The target is the bacterial cell shape determination protein CcmA: MSMFSKEVGSKPEVRSAAAPVESALSIIATGMRITGDVETSGVLKVDGEINGSITGARQVLLGRGATVRGNVTAADVVIGGHVEGSVAALDRLELQATATIAGDIETRSIIVLEGARINGRVKMTDVAAVRSEPLRIARA

The starting minibinder: SERRRVRRALRRLMREHGLPDYRVSVAPGTFDEGEVYNLFLNPPGGPTVPMEFYPDRPVRGRIVSMRGVSERERRALRRVLARLRREFQ

Computed backbone of the complex, before any changes:
């Protein structure tokens, strides 16, 4: 016990040794096939197949081989695979060169790498200041 | 390809109309049985401006939304679209 040598938990070993809850990572590996909805509050990396919707995630990463048949809702979404359904990326959407979206997109910000395809409509959302304020100091 | 020509023309027109710092990206696709080029005009630090270009339709395109864009830039963007339509008539 280093009560007498450090006043914090041991050694820089991190006073917050655990990652924040929102950064918890869940992985759907290549070859997995899920039928049903996936709800998480952290990061979801998908390299397999989901027949259902993804909700609640802070970040969704769909790898090159991923397929989602259903709707994807998260704050940040990065897509390298295929989505059949709508994508709602509340803060930011990135489509990598291998991405194909068959459905509608709603997001505040979108970056598209050459090669990506979008078969659907794109709607840009505003930043809504519901409570007080309009004021908006952007976070980068 | 026509997509590349549209993207190049759009970048040039943006510069000519006082919007040189916008980045332009393109995602082709299909919508309602027709071809569409989804164009994304991204200013530094500002909101994305989505534009659709229709290679196979009489009306060649439209700006989907200009929320959060200043009035001066809105006028420039409308002029850019008008010129783009004429170049690809």
């Amino acid at each position: 016990m280093s009560m007498f040598s450090k006043e914090v938990g041991s050694k820089p070993e991190v006073r917050s040794a655990a990652a924040p809850v929102e950064s918890a990572l869940s992985i759907i590996a290549t070859g997995m096939r899920i039928t049903g909805d996936v709800e998480t509050s952290g990061v979801l990396k998908v390299d397999g197949e989901i027949n259902g919707s993804i909700t609640g995630a802070r970040q969704v990463l769909l790898g090159r081989g991923a397929t989602v048949r259903g709707n994807v809702t998260a704050a940040d979404v990065v897509i390298g695979g295929h989505v059949e359904g709508s994508v709602a990326a509340l803060d930011r959407l990135e489509l990598q060169a291998t991405a194909t979206i068959a459905g509608d997109i709603e997001t505040r910000s979108i970056i598209v790498l050459e090669g990506a395809r979008i078969n659907g409509r794109v709607k840009m959302t505003d930043v809504a200041a519901v409570r007080s304020e309009p004021l908006r100091i952007a976070r980068a | 390809s026509e997509r590349r020509r549209v993207r190049r023309a759009l970048r040039r027109l943006m510069r000519e109309h006082g919007l040189p710092d916008y980045r332009v990206s393109v995602a082709p696709g299909t919508f309602d049985e027709g071809e569409v080029y989804n164009l994304f005009l991204n200013p530094p630090g500002g909101p994305t401006v989505p534009m659709e270009f229709y290679p196979d339709r009489p009306v060649r395109g439209r700006i989907v939304s200009m929320r959060g864009v200043s009035e001066r830039e809105r006028r420039a963007l409308r002029r850019v679209l008008a010129r783009l339509r004429r170049e690809f008539q």

All structures and binding outcomes here are computed predictions, and none has been checked by experiment.

## Mutant 1: T30K+N38H

Q: Is predicted complex formation favoured or disfavoured by T30K+N38H?

A: Strongly favoured, and this mutant becomes the running best. On the binder's second strand, N38 packs against target I118 and hydrogen-bonds to its backbone. H38 does both and also bonds to the backbone of target G120. On the first strand, K30 keeps a backbone bond to target N119 but loses threonine's side-chain bond. Histidine's longer reach may explain the gain, though neither substitution is tested alone.

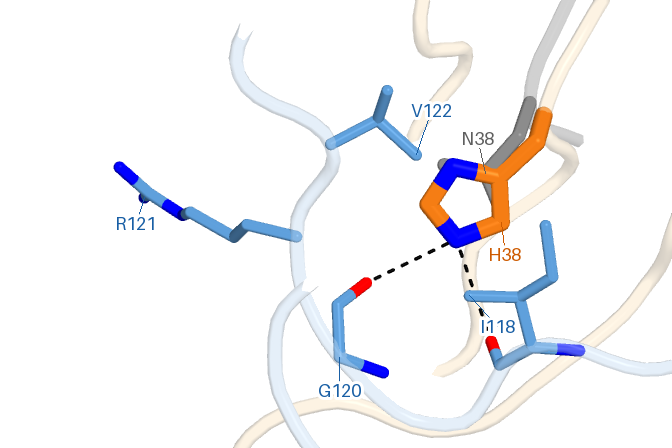
N38H beside target I118 and G120, with the old side chain grey, the new one orange and target residues blue. Only one of the repeated predictions is pictured each time, with dashes for its possible hydrogen bonds; the text follows the consensus of the predictions, so the two can differ.

## Mutant 2: R7L+G29S

Q: Is R7L+G29S deleterious to predicted binding?

A: Yes, severely. In the binder's first helix, uncharged leucine cannot keep R7's salt bridge to target E114. First-strand S29, like the glycine before it, only grazes the target. The binder shifts, and its R3 and V26 also lose their links to E114.

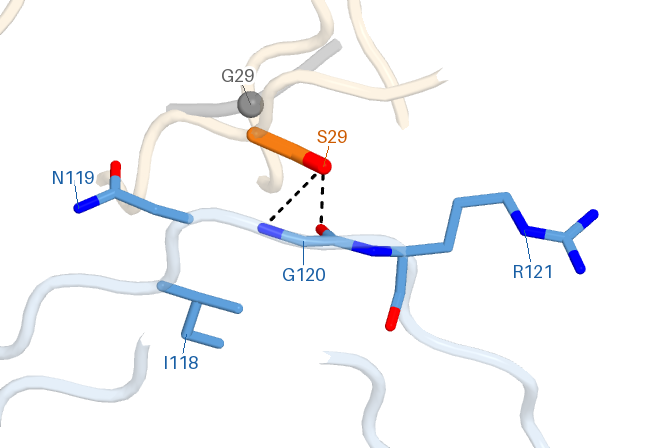
G29S near target I118, N119 and G120, with the old binder overlaid on the new pose.

## Mutant 3: H38K+F40V

Q: Is H38K+F40V predicted to be a poorer binder than the running best?

A: Yes, much poorer, with no reliable placement on the target. These second-strand substitutions remove the histidine that bonds to the target backbone and the phenylalanine that rests on target I110, V112 and I118. A flexible lysine and a small valine are probably poor stand-ins for the two rings.

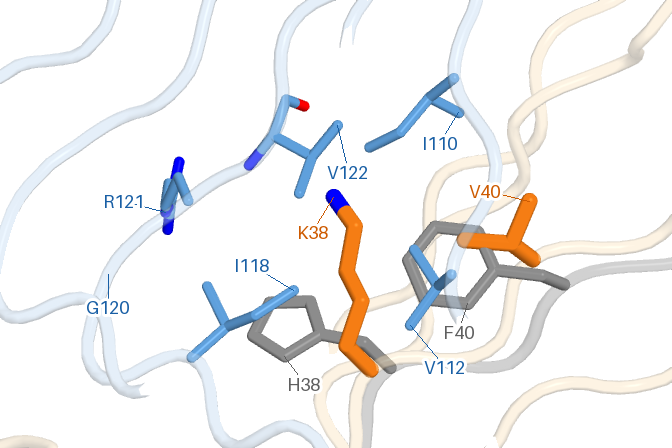
H38K+F40V overlaid on the earlier pose, beside target I110, V112, I118 and G120.

## Mutant 4: G29L+S65H

Q: True or false: G29L+S65H would outperform the running best in modelled binding.

A: False, it would fall far short, and its docking is uncertain. Binder G29 lies close to target R117, I118 and N119, while loop residue S65 sits against target M124. Either larger side chain could crowd the interface.

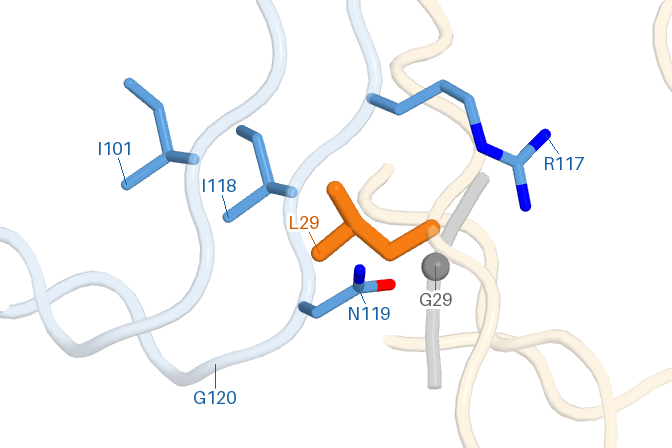
G29L overlaid on the earlier pose, near target R117, I118 and N119.

## Mutant 5: A27Y+G29Y+R67K

Q: Does A27Y+G29Y+R67K favour or disfavour the modelled complex?

A: It heavily disfavours it, and no dependable binding mode emerges. Tyrosines replace two tiny first-strand residues, including the alanine nestled against target I118, so bulk is a plausible culprit. Loop residue R67, which bonds to the backbone of target R108, changes too and may share the blame.

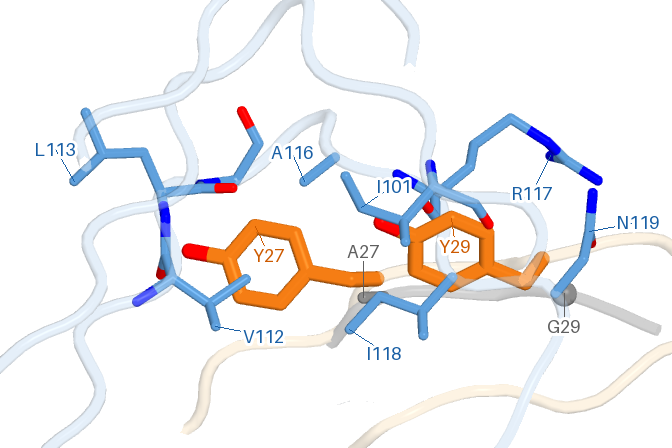
A27Y+G29Y overlaid on the earlier pose, near target V112, R117 and I118.

## Mutant 6: E52R+R67G

Q: Is E52R+R67G expected to be deleterious to binding?

A: Yes, very, and the binder cannot be placed with confidence. Its third-strand E52 lies near target R121, so an arginine here may be repelled. Glycine at 67 also strips away the side chain from a residue that bonds to the target backbone.

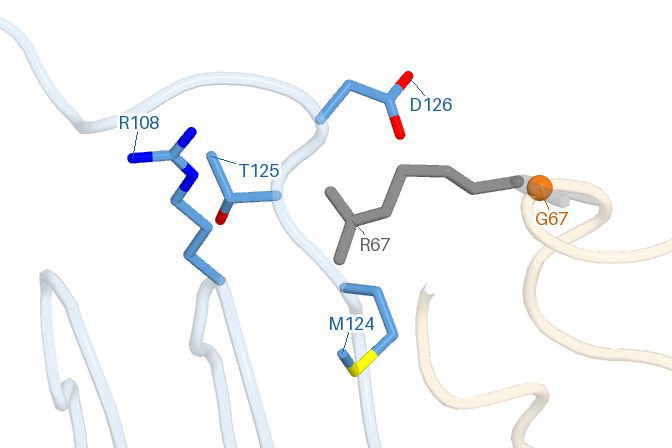
R67G overlaid on the earlier pose, near target R108, T125 and D126.

## Mutant 7: S25T+A82E

Q: Is S25T+A82E computed to bind more poorly than the running best?

A: No, it is predicted to bind better and becomes the running best. First-strand T25 keeps serine's hydrogen bond to the backbone of target V112 and, with one more methyl group, also packs against target V112 and L113. Position 82, in the second helix, makes no lasting contact before or after, so threonine is the likelier contributor, though it is not isolated.

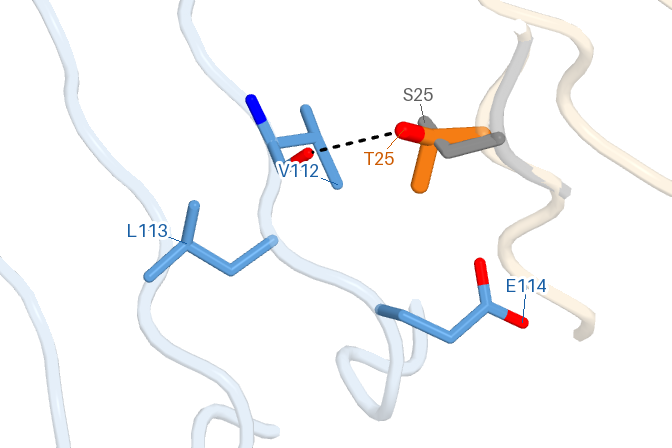
S25T beside target V112, L113 and E114, with the old binder overlaid on the new pose.

## Mutant 8: T25S+F31N+P47V

Q: True or false: T25S+F31N+P47V would beat the running best in predicted binding.

A: False, the two would roughly tie, and the running best stays. S25 gives up contact with target L113. In the binder's loops, N31 lies against target G120 and R121 as phenylalanine does, and V47 just brushes target R108. Binder D32 and E33 gain salt bridges to R121, perhaps offsetting the lost packing.

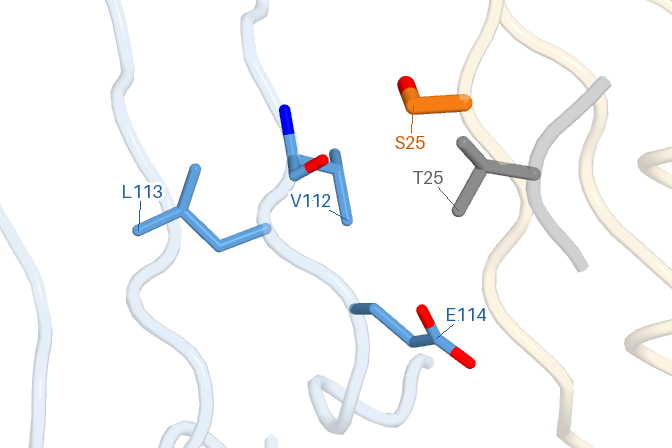
T25S beside target V112, L113 and E114.

## Mutant 9: K30T+F31N+P50A

Q: Is computed complex formation favoured or disfavoured by K30T+F31N+P50A?

A: Disfavoured. T30 restores a side-chain hydrogen bond to target N119, N31 keeps its loop contacts, and binder D32 pairs with target R121. On the third strand, however, A50 scarcely reaches target M124, which proline packs against. That loss may outweigh the polar gains.

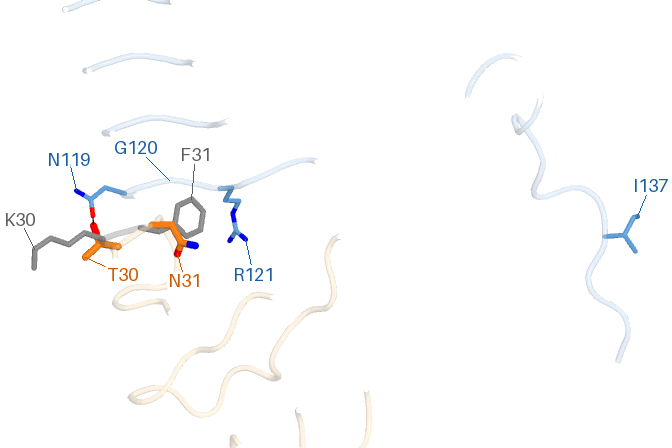
K30T+F31N beside target N119, G120 and R121.

## Mutant 10: T25S+K30T+F31N

Q: Is T25S+K30T+F31N deleterious to modelled binding?

A: Yes, it is. T30 again bonds to target N119, and the acidic residues following N31 pair with target R121. But S25 lets go of target L113, the binder shifts, and its P28 comes away from target R117. The added polar contacts apparently cannot compensate.

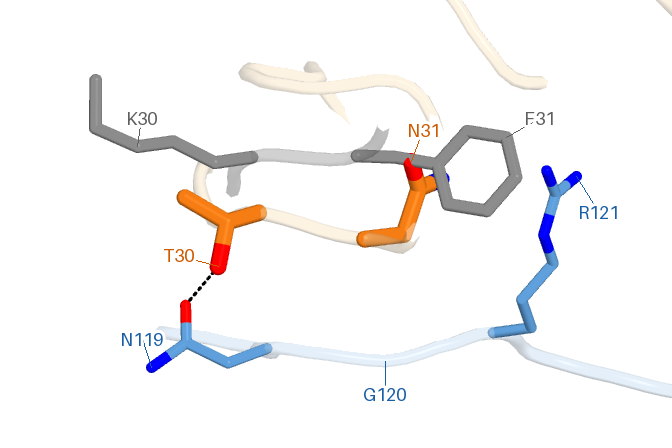
K30T+F31N near target N119, G120 and R121, with the old binder overlaid on the new pose.

## Mutant 11: K30T+F31A+D32S

Q: Is K30T+F31A+D32S expected to be a poorer binder than the running best?

A: Yes, poorer. A31 touches target G120 but no longer R121, and T30 holds target N119 through its backbone only, losing the bond to G120. Loop position 32 has no lasting contact either way, although serine rules out the salt bridge that aspartate forms in the N31 mutants. Binder E33 does pair with R121, seemingly too little to make up the difference.

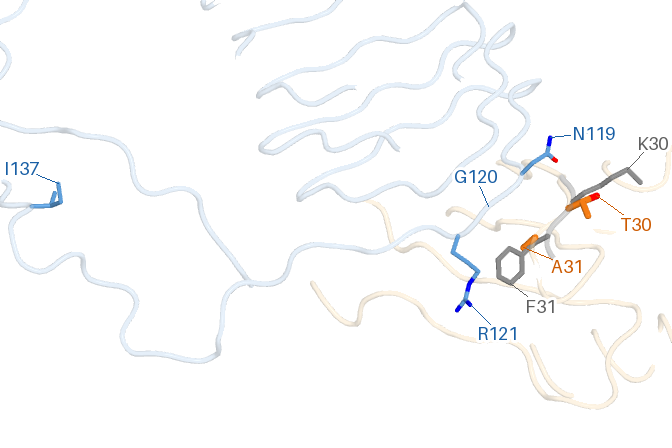
K30T+F31A beside target N119, G120 and R121.

## Mutant 12: K30F+F31R+P50A

Q: True or false: K30F+F31R+P50A would outperform the running best in computed binding.

A: False, it would underperform badly. R31 puts a positive charge beside target R121, and F30 loses the backbone bond to target G120. The binder moves, breaking the salt bridge from its R7 to target E114, although A50 still meets target M124. Charge repulsion is one plausible cause.

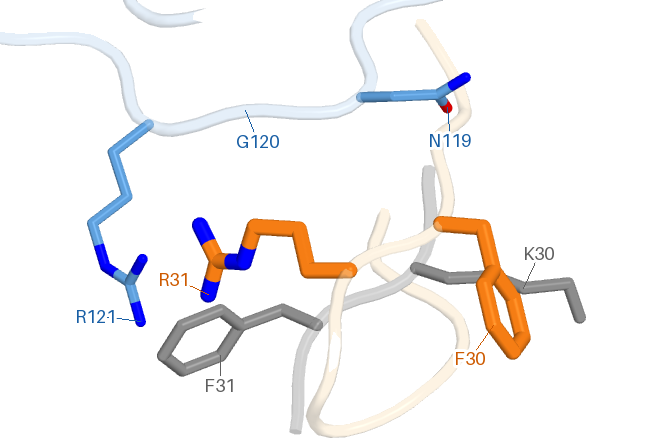
K30F+F31R near target N119, G120 and R121, with the old binder overlaid on the new pose.

## Mutant 13: T25S+F31N

Q: Does T25S+F31N favour or disfavour the predicted complex?

A: It disfavours it. N31 preserves the loop's packing, but S25 loses target L113, and the binder shifts so that its R4 replaces R7 at target E114. Mutant 8 differs only by adding P47V and manages a tie, which suggests that valine helps despite hardly touching the target.

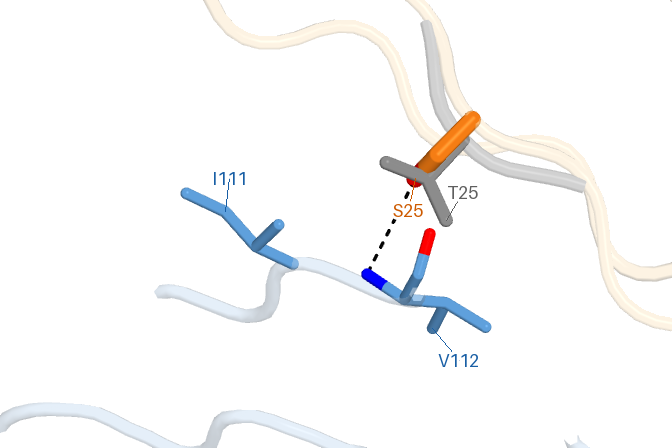
T25S near target I111 and V112, with the old binder overlaid on the new pose.

## Mutant 14: T25K+R67Y

Q: Is T25K+R67Y predicted to be deleterious to binding?

A: Yes, strongly. K25 loses both threonine's hydrogen bond to target V112 and its close packing. Y67 lies against target M124, T125 and D126, but without arginine's bonds to the backbone of target R108 and T125. Either set of lost bonds could matter.

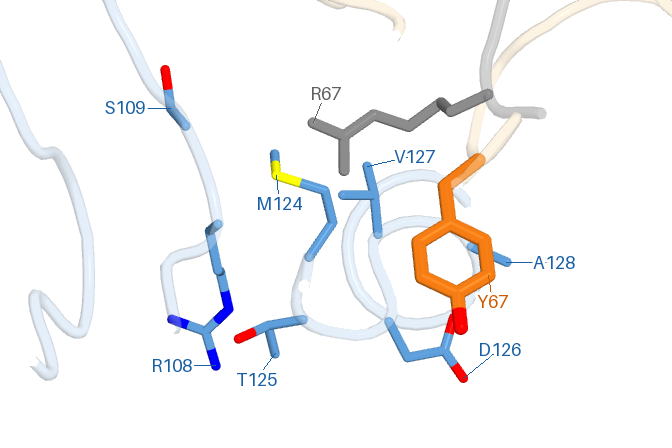
R67Y beside target R108, M124, T125 and D126.

## Mutant 15: A27E+S65N

Q: Is A27E+S65N modelled as a poorer binder than the running best?

A: Yes, far poorer. Where alanine rests on target I118, E27 instead contacts target E114, G115 and A116. Neighbouring binder P28 loses its backbone bond to I118 and its contact with target R117. Since N65 still meets target M124, disrupted strand pairing looks the likelier explanation.

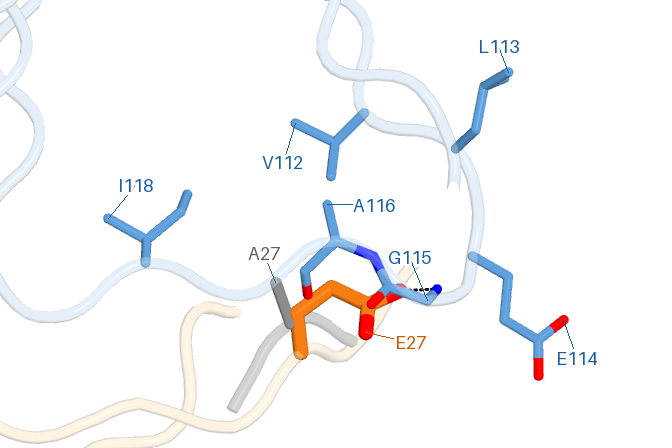
A27E beside target E114, G115, A116 and I118.

## Mutant 16: K30T+F31N+P47V

Q: True or false: K30T+F31N+P47V would outperform the running best in predicted binding.

A: True, and it becomes the running best. T30 adds a side-chain bond to target N119, N31 stays against target G120 and R121, and binder D32 and E33 both form salt bridges to R121. Unlike mutants 9 and 10, this one retains both T25 and P50. V47 has no lasting target contact, so the contacts do not explain any part it plays.

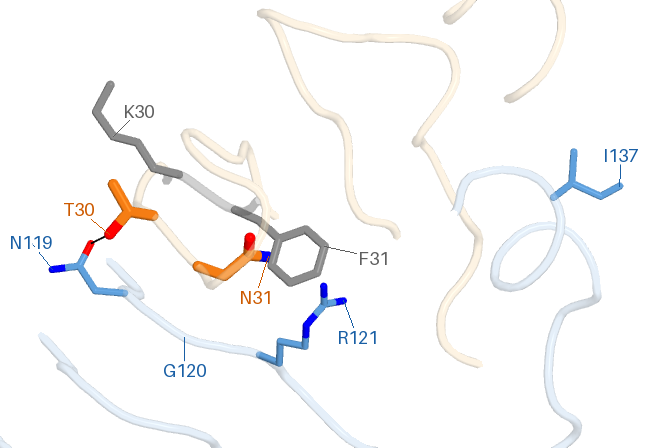
K30T+F31N beside target N119, G120 and R121.

## What CcmA wants from a binder

Mutant 16 is the overall best, with a confidently modelled interface and far better predicted binding than the start. It carries S25T+F31N+N38H+P47V+A82E, with position 30 back at its original threonine.

The final sequence: SERRRVRRALRRLMREHGLPDYRVTVAPGTNDEGEVYHLFLNPPGGVTVPMEFYPDRPVRGRIVSMRGVSERERRALRRVLERLRREFQ

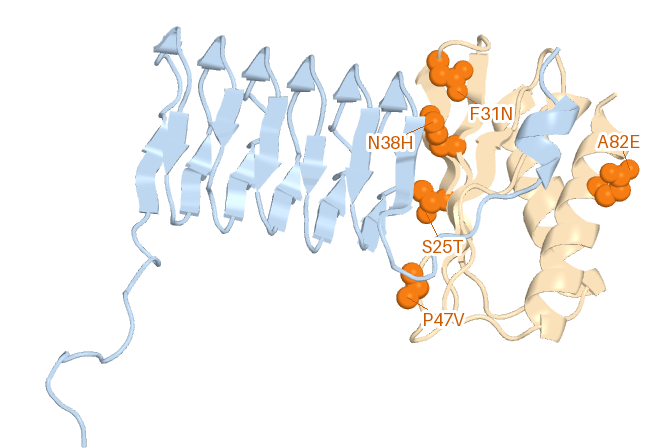
The final complex, with the target pale blue, the binder pale orange and side chains that differ from the start as orange spheres.

The predictions favour a binder whose first strand hydrogen-bonds along the target from V112 to G120. Threonine suits binder positions 25 and 30, small residues suit 27 and 29, and P28 supplies a backbone pairing. Alongside, H38 bonds to the target backbone, while hydrophobic F40 and P50 cover target I110, V112, I118 and M124. Valine is preferred at binder position 47, for unclear reasons.

Around this core, the predictions favour complementary charges: binder R7 for target E114, R67 for target D126, and D32, E33 and E52 for target R121, with neutral N31 beside them.

They argue against bulk at binder positions 27 and 29, added positive charge near target R121, serine or lysine at 25, smaller side chains at 40 and 50, and giving up R7 or R67. Every mutant combines substitutions, so these preferences for single positions remain inferences.